User: The target is a type II toxin-antitoxin system antitoxin SocA domain-containing protein from an unclassified Pseudomonas.

Target sequence: MKNTLIEIINYIIAKHQPSKKISLSRLIKTIYLADWKESITNKKQITNIEWFFNLNGPYNSLILKESEKEKSIKITTTLTERGKKLTTLETTEEKKNHLDAETIKILDFVIEATKNKKHNDLVKLVASTYPVISSEKFHTLNLIKKAEEYKEYLDNTEAP

Starting minibinder: MSKVEKEKKKVKKFKKQIEKVKKKYKNNKKLMKALTSRLLDELEDLIAEFAQSDDYTKEDKKELAKFLKKYLK

The two are predicted to dock like this:
């Protein structure tokens, strides 16, 4: 059964602690990390989105656009005490998901691994991933190709 | 003016504005970071809109990427 981006978004929002209210930045980074984890594990992404290496890291506009179309997602944009723009997403109703077990496993792993990371630590984690350290900004990030490169990189640095 | 040159002009305006904020508020790092962060968010949105637009040719996107790498390092 084929996963949809909006089902992945809904799953992440629903699992977010301490509330079912997540920043757009954390949502994007969580999806990126899940796509990267799947790429190194199974040479595919859980989404079909194309990642772009922007000023602040991997980005894709469909995540926000799909969320804006979803009636059960409330999106709020405010300014923080420091004056930074903060966009948050929260679900207004419980939804059943149709995600396959593999996708749920990947998402749960990433959510658990990042749940206690504050914003700056999450930014650092994403910045330390092989696609980011091995790429130039303002280009597409091909995660499947990067996963192949990463395996070769690890094999060469650990060869006898 | 070509569409790519218009986008380059917009990027340059944002960078100049960021530099003005850095200079004006160099002795108030909290405020400087807040104002530059908002400008960087807007610049990121501008770049994403253009990079993911179907209205630009492949060559236009390559030209702008090269400009962005050089100008925004």
């Amino acid at each position: 059964m084929k996963n949809t981006l909006i089902e992945i978004i809904n799953y992440i929002i629903a699992k977010h602690q301490p509330s079912k209210k997540i920043s757009l930045s954390r949502l994007i980074k969580t999806i990126y990390l899940a796509d990267w984890k799947e790429s190194i594990t199974n040479k595919k992404q859980i989404t079909n989105i194309e990642w772009f290496f922007n000023l602040n890291g991997p980005y894709n506009s469909l995540i926000l656009k799909e969320s804006e179309k979803e009636k059960s997602i409330k999106i709020t944009t405010t300014l923080t005490e420091r004056g930074k723009k903060l966009t948050t997403l929260e679900t207004t109703e419980e939804k059943k998901n149709h995600l396959d077990a593999e996708t749920i496993k990947i998402l749960d792993f990433v959510i658990e691994a990042t749940k206690n990371k504050k914003h700056n630590d999450l930014v650092k984690l994403v910045a330390s991933t092989y696609p980011v350290i091995s790429s130039e900004k303002f280009h597409t990030l091909n995660l499947i190709k990067k996963a192949e490169e990463y395996k070769e990189y690890l094999d060469n640095t650990e060869a006898p | 003016m070509s569409k790519v040159e218009k986008e380059k002009k917009k990027v340059k305006k944002f960078k100049k504005q960021i530099e003005k904020v850095k200079k004006k508020y160099k002795n108030n790092k909290k405020l400087m970071k807040a104002l530059t962060s908002r400008l960087l968010d807007e610049l990121e949105d501008l770049i994403a809109e253009f990079a993911q637009s179907d209205d630009y040719t492949k060559e236009d996107k390559k030209e702008l990427a090269k400009f962005l790498k050089k100008y925004l390092k």

Advisor: All structures and binding effects here are computed, and would need experiments to confirm them.

User: What happens with aspartate in place of the binder's Leu68, which rests against target Phe138 from helix 3?

Advisor: Predicted binding is weaker, so the starting design remains the baseline. The candidate has no reliable placement on the target. A charged carboxylate is probably a poor replacement for a hydrophobic side chain beside an aromatic ring.

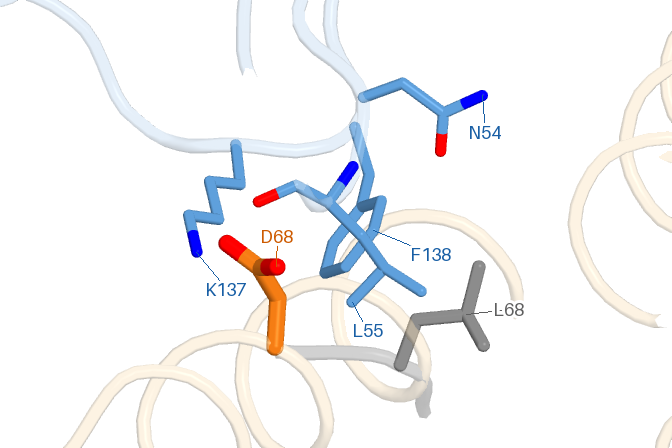
Aspartate (orange) in place of Leu68 (gray), overlaid on the earlier pose, with target Asn54, Leu55, Lys137 and Phe138 in blue. These views use one predicted model apiece and draw its polar contacts as dashes; some don't hold up in repeat predictions, and the text doesn't count them.

User: How about phenylalanine in place of Ile47 and threonine in place of Ala65? Ile47, on helix 2, contacts target Phe52, Asn54, Leu55 and Phe138; Ala65, on helix 3, also meets Phe138.

Advisor: The pair is a large predicted loss and is dropped. Its binding geometry is uncertain. Both replacements are bulkier and may crowd this hydrophobic patch, though their effects can't be separated.

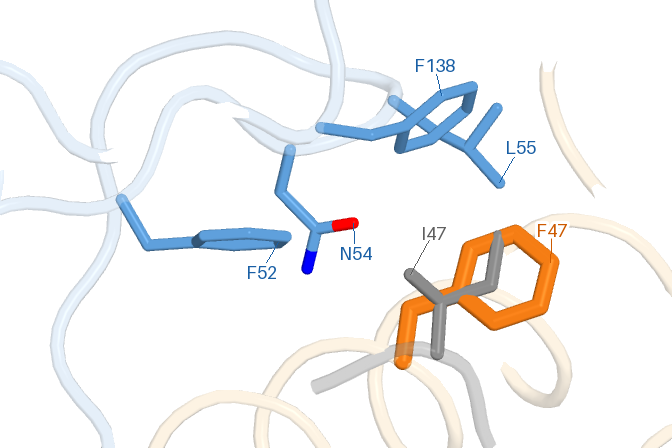
Phenylalanine in place of Ile47, with target Phe52, Asn54, Leu55 and Phe138.

User: And valine in place of Leu40 with asparagine in place of Ala48? On helix 2, Leu40 grazes target Leu55, and Ala48 lies against target Tyr59.

Advisor: Predicted binding is about the same, and the baseline stays. Val40 still grazes Leu55, while Asn48 keeps the Tyr59 contact and hydrogen-bonds to target Asn54. Binder Ser37 and Asp41 gain polar contacts too, but the cost of shedding water may offset them.

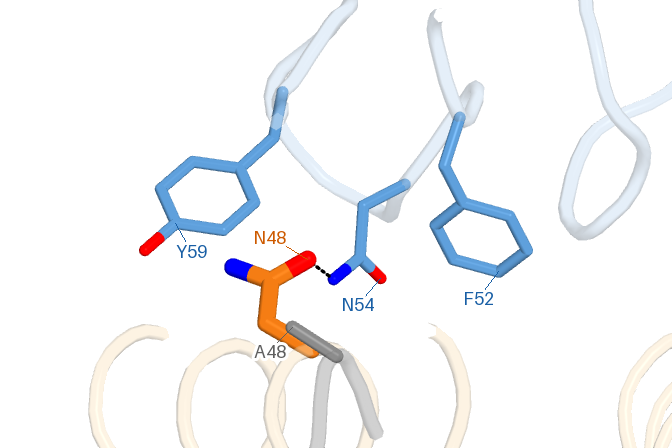
Asparagine in place of Ala48, with target Phe52, Asn54 and Tyr59.

User: What about glutamate in place of Gln52? This helix 2 residue touches target Asn60 and hydrogen-bonds to the backbone and side chain of target Ser61.

Advisor: Predicted binding is much stronger, and this becomes the baseline. Glu52 keeps those contacts and settles against Ser61. The side chains are nearly identical in shape, so the likely advantage is the carboxylate, a strong hydrogen-bond acceptor that may also suit nearby target Lys65.

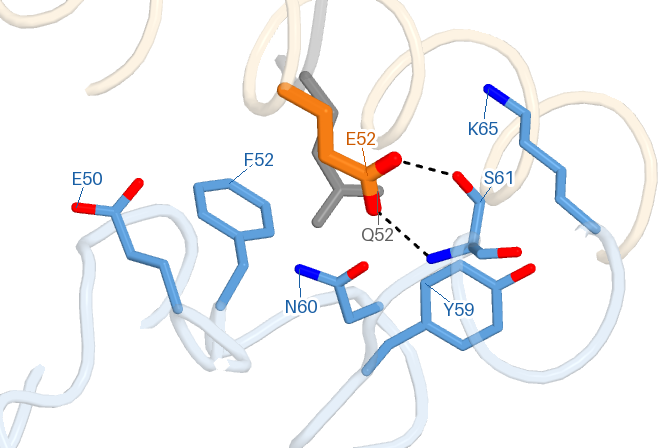
Glutamate in place of Gln52, with target Asn60, Ser61 and Lys65.

User: Suppose there is methionine in place of that Glu52, and alanine in place of Leu72, which brushes target Leu55 and Phe138 from helix 3?

Advisor: That is expected to hurt greatly, so neither is kept. Met52 touches target Phe52, Asn60 and Ser61 without the hydrogen bonds, and Ala72 brushes only Phe138. Losing those bonds is a plausible cause, though the smaller Ala72 may contribute.

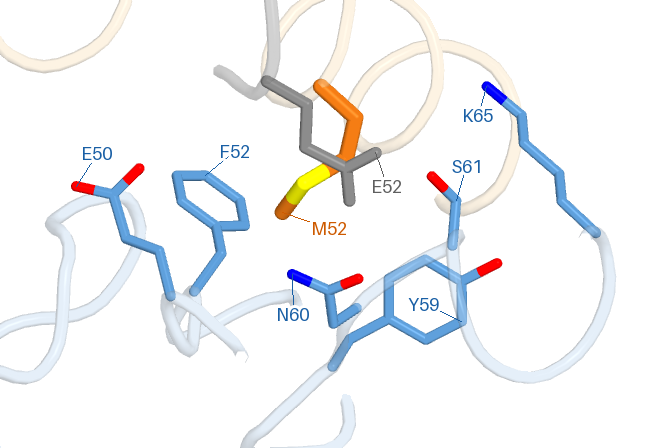
Methionine in place of Glu52, with target Phe52, Asn60 and Ser61.

User: What of isoleucine in place of Asp41 and alanine in place of Leu68? Asp41, on helix 2, lightly touches target Asn56 and Lys85; Leu68 meets target Phe138.

Advisor: Predicted binding is far weaker, and the baseline holds. No dependable bound arrangement emerges. Both candidates lacking Leu68 lose ground, suggesting that its hydrophobic bulk matters, but removing Asp41's charge could also be costly.

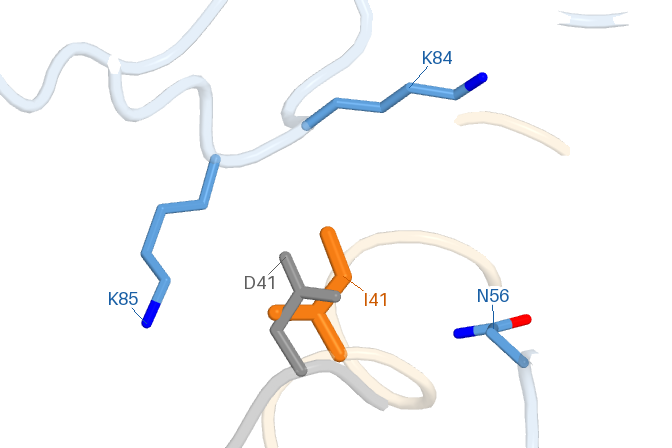
Isoleucine in place of Asp41, with target Asn56, Lys84 and Lys85.

User: Consider methionine in place of Ile47, in the hydrophobic patch, and arginine in place of Lys69, which forms a salt bridge from helix 3 to target Glu136.

Advisor: This gives a large predicted loss and is set aside. Arg69 keeps the bridge, contacts target Phe138, and hydrogen-bonds to target His139 and the Lys137 backbone. Met47, however, only skims target Phe52, Asn54 and Phe138 and leaves Leu55. Losing isoleucine's snug fit probably outweighs the added bonds.

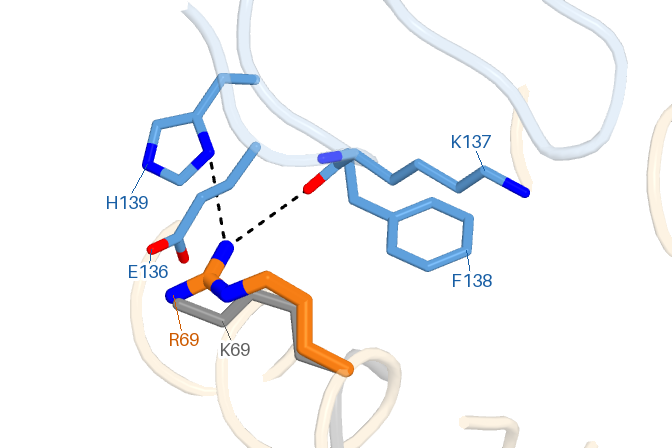
Arginine in place of Lys69, with target Glu136, Lys137, Phe138 and His139.

User: How does arginine in place of Leu31 fare with glycine in place of Ala48? On helix 2, Leu31 has no lasting target contact, while Ala48 meets target Tyr59.

Advisor: Together they bring a predicted gain and join the baseline. Arg31 hydrogen-bonds to the backbone of target Glu81, and Gly48 only grazes target Asn54 and Tyr59. Binder Ala34 now meets target Arg82 and Lys84, and binder Arg38 meets target Lys85, though binder Ser37 loses its Lys84 contact. Either substitution might let the helix settle differently.

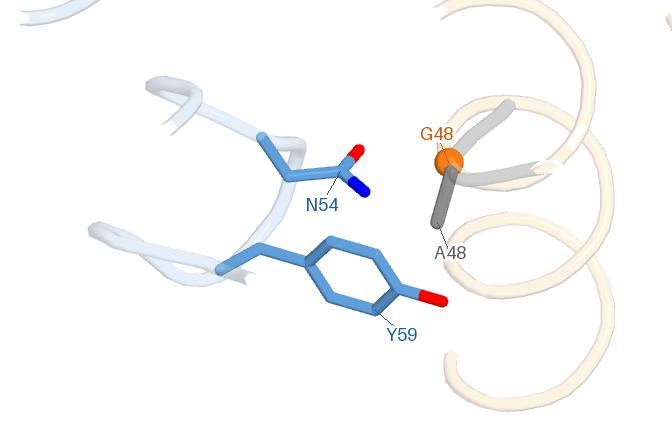
Glycine in place of Ala48, with target Asn54 and Tyr59.

User: And phenylalanine in place of Leu43 with valine in place of Ala51? These helix 2 residues contact target Leu55 and Phe52, respectively.

Advisor: The pair is expected to hurt and isn't carried forward. Both keep their partners, so the contacts don't explain the loss. The larger side chains may fit less comfortably.

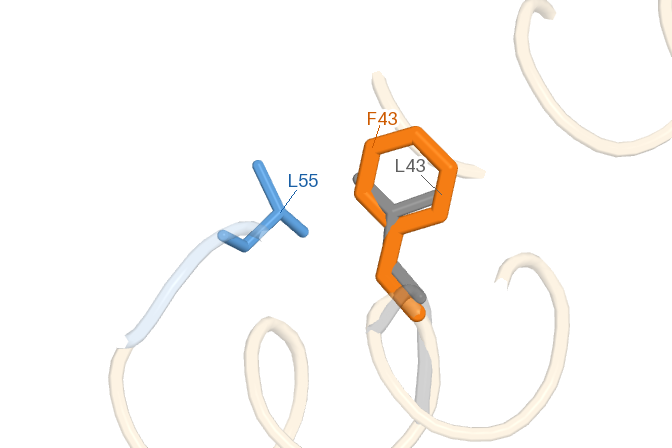
Phenylalanine in place of Leu43, with target Leu55.

User: What about asparagine in place of Arg38 and lysine in place of Asp45, both on helix 2? Arg38 bonds to the target's Gly83 backbone and touches Lys85; Asp45 now just grazes target Tyr59.

Advisor: Predicted binding is stronger, making this the baseline. Asn38 hydrogen-bonds to the target backbone at Gly83 and Lys85 and lies against Lys84 and Lys85. Target Lys84 also gains a hydrogen bond from binder Ser37 and a salt bridge with binder Asp41. Lys45 still only grazes Tyr59. The short amide may draw the target loop closer, but the credit belongs to the pair.

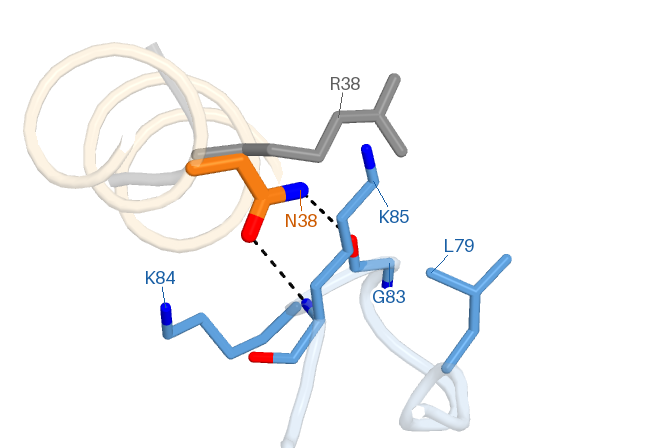
Asparagine in place of Arg38, with target Gly83, Lys84 and Lys85.

User: What follows from glutamine in place of that Asn38, plus arginine in place of Glu52, the partner of target Asn60 and Ser61?

Advisor: A large predicted loss follows, and both are discarded. Gln38 loses the backbone bonds, and binder Ala34 loses its hold on the loop. Arg52 still bonds to Ser61 and touches target Leu62, but brings positive charge near target Lys65. Repulsion and a loosened loop probably both contribute.

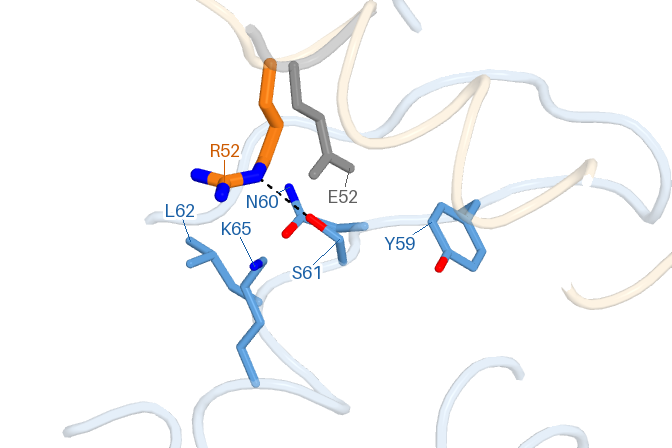
Arginine in place of Glu52, with target Ser61, Leu62 and Lys65.

User: How about alanine in place of Lys9 and glycine in place of Lys30? Lys9, on helix 1, has no regular target partner; Lys30, on helix 2, lies against the similarly charged target Arg82.

Advisor: Predicted binding is essentially unchanged, so the baseline stands. Gly30 scarcely reaches Arg82, and binder Ala34 gains contact with target Gly83. Relief from repulsion may be balanced by lost packing.

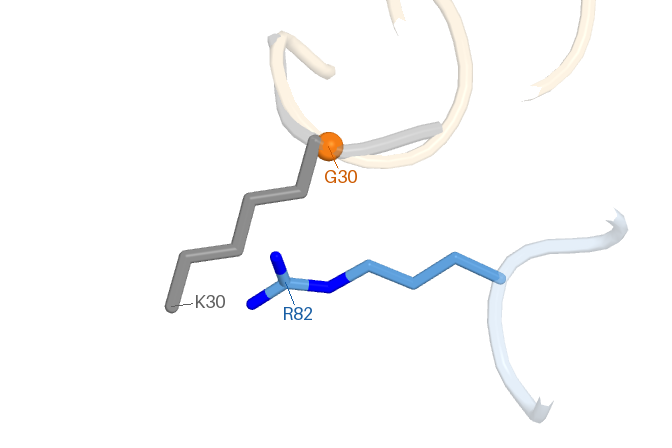
Glycine in place of Lys30, with target Arg82.

User: And alanine in place of Lys20, on helix 1, with aspartate in place of Asn28, in a loop? Neither consistently touches the target.

Advisor: They are expected to make little difference and aren't adopted. The new residues also stay off the interface, which is probably why.

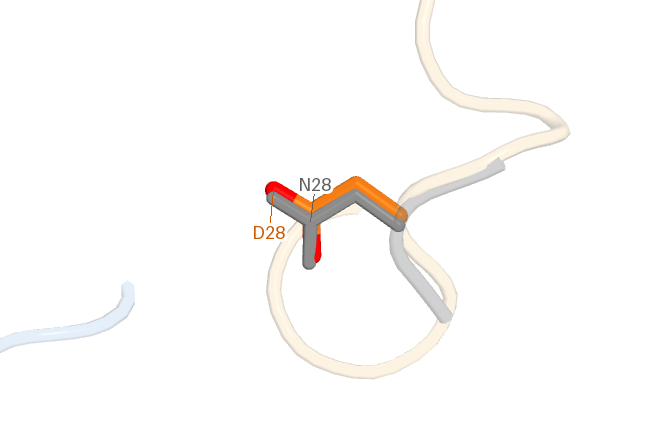
Aspartate in place of Asn28, with no target residue close enough to draw.

User: What if glycine in place of Lys30, beside target Arg82, comes with glutamate in place of Lys62, a helix 3 residue without a stable target contact?

Advisor: There is no clear predicted gain or loss, and neither is kept. Gly30 again largely releases Arg82, while Glu62 hydrogen-bonds to target His139. That bond may be too exposed to add much.

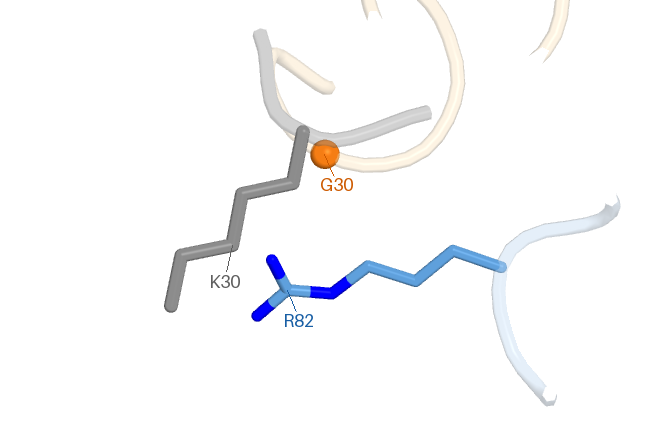
Glycine in place of Lys30, beside target Arg82.

User: What does arginine in place of Lys6 do? It sits on helix 1, off the interface.

Advisor: Predicted binding holds level, and Lys6 stays. Arginine preserves the charge and finds no target partner either, so the interface probably sees no difference.

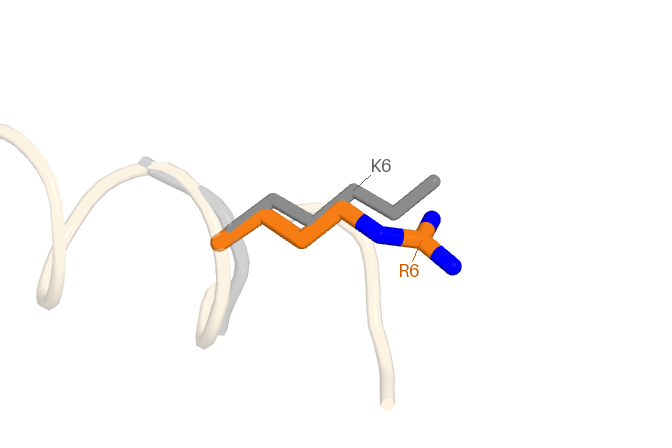
Arginine in place of Lys6, with no target residue within drawing range.

User: On helix 3, how about isoleucine in place of Leu64 and alanine in place of Lys69? Leu64 lacks a target partner; Lys69 bridges to target Glu136 and touches Phe138.

Advisor: The predicted effect is neutral, leaving the baseline as it is. Ile64 stays out of contact, while Ala69 loses the bridge and only brushes Phe138. That salt bridge appears dispensable.

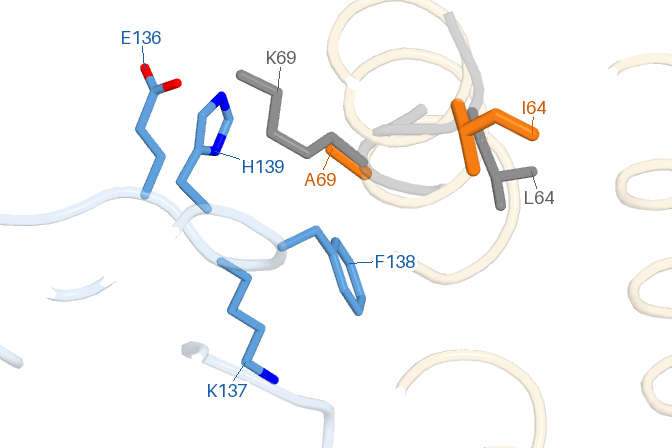
Alanine in place of Lys69 and isoleucine in place of Leu64, with target Glu136 and Phe138.

User: And lysine in place of Gln17, off the interface on helix 1, with glycine in place of Lys30, next to target Arg82?

Advisor: Predicted binding hardly moves, and neither is retained. Lys17 finds no partner. Contact with Arg82 fades as binder Ala34 meets target Gly83, perhaps an even trade.

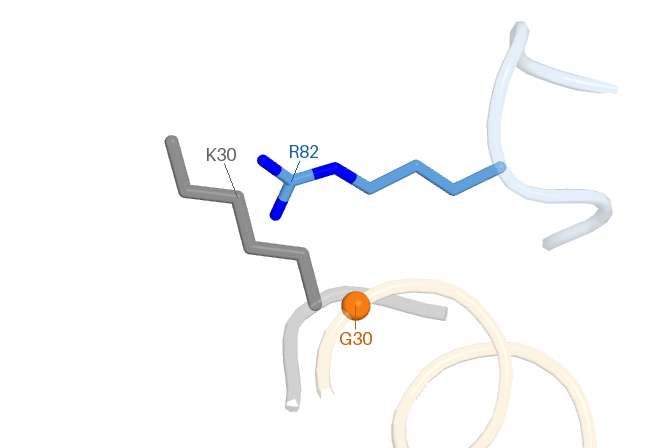
Glycine in place of Lys30, near target Arg82.

User: What about alanine in place of Lys69, the partner of target Glu136 and Phe138, with glutamate in place of Lys70, its noncontacting neighbour?

Advisor: This is expected neither to help nor to hurt, so the baseline remains. Glu70 makes no lasting contact, and Ala69 again gives up the bridge, supporting the inference that it contributes little.

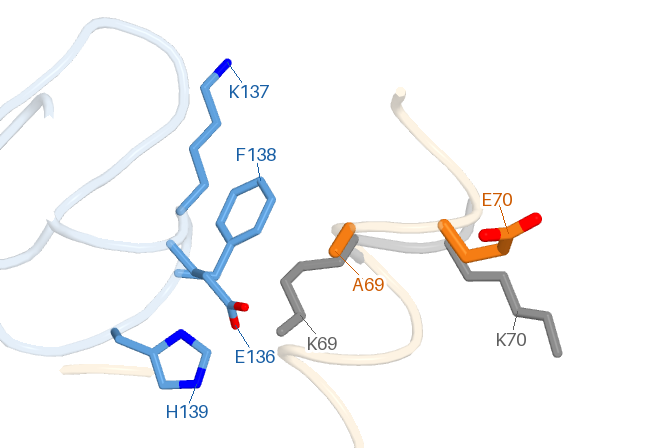
Alanine in place of Lys69 and glutamate in place of Lys70, with target Glu136 and Phe138.

User: How does arginine in place of Lys16, off the interface on helix 1, fare with glycine in place of Lys30, which meets target Arg82?

Advisor: Predicted binding is much the same, and neither is adopted. Arg16 has no target partner, Gly30 only skims Arg82, and binder Ala34 picks up target Gly83. The Lys30 side chain seems to have little net effect.

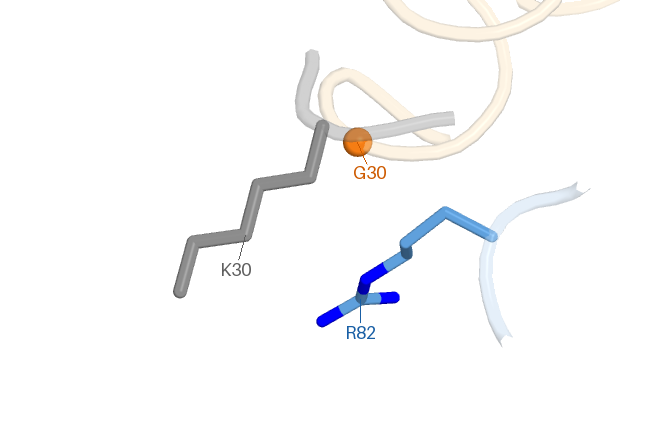
Glycine in place of Lys30, shown with target Arg82.

User: Which design is best overall, and what does this target want?

Advisor: The best has glutamate in place of Gln52, arginine in place of Leu31, glycine in place of Ala48, asparagine in place of Arg38 and lysine in place of Asp45. Its predicted binding is far stronger than the starting design's, with a confidently modelled interface.

Its sequence: MSKVEKEKKKVKKFKKQIEKVKKKYKNNKKRMKALTSNLLDELEKLIGEFAESDDYTKEDKKELAKFLKKYLK

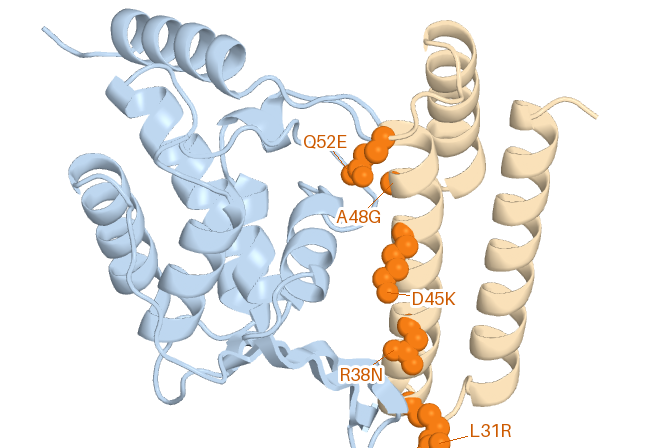
The final complex, with the target pale blue, the binder pale orange and side chains that differ from the start as orange spheres.

The predictions favor a closely fitted hydrophobic centre: binder Leu43, Ile47, Ala51, Ala65 and Leu68 against target Phe52, Leu55 and Phe138. On one side, they favor glutamate at binder position 52, bonding to target Ser61, the only gain traced to a single substitution. On the other, they favor short polar side chains, binder Ser37, Asn38 and Asp41, along target Gly83 to Lys85. Binder Arg31, Gly48, Asn38 and Lys45 arrive in pairs, so their individual value is unresolved.

The predictions argue against charge at binder position 68 and, from paired substitutions, against shrinking Leu68, reshaping Ile47, enlarging its hydrophobic neighbours, lengthening Asn38, or making position 52 nonpolar or positive. The tested helix 1 positions, Lys30 and Lys69 appear tolerant, and an extra hydrogen bond alone is no assurance of a predicted gain.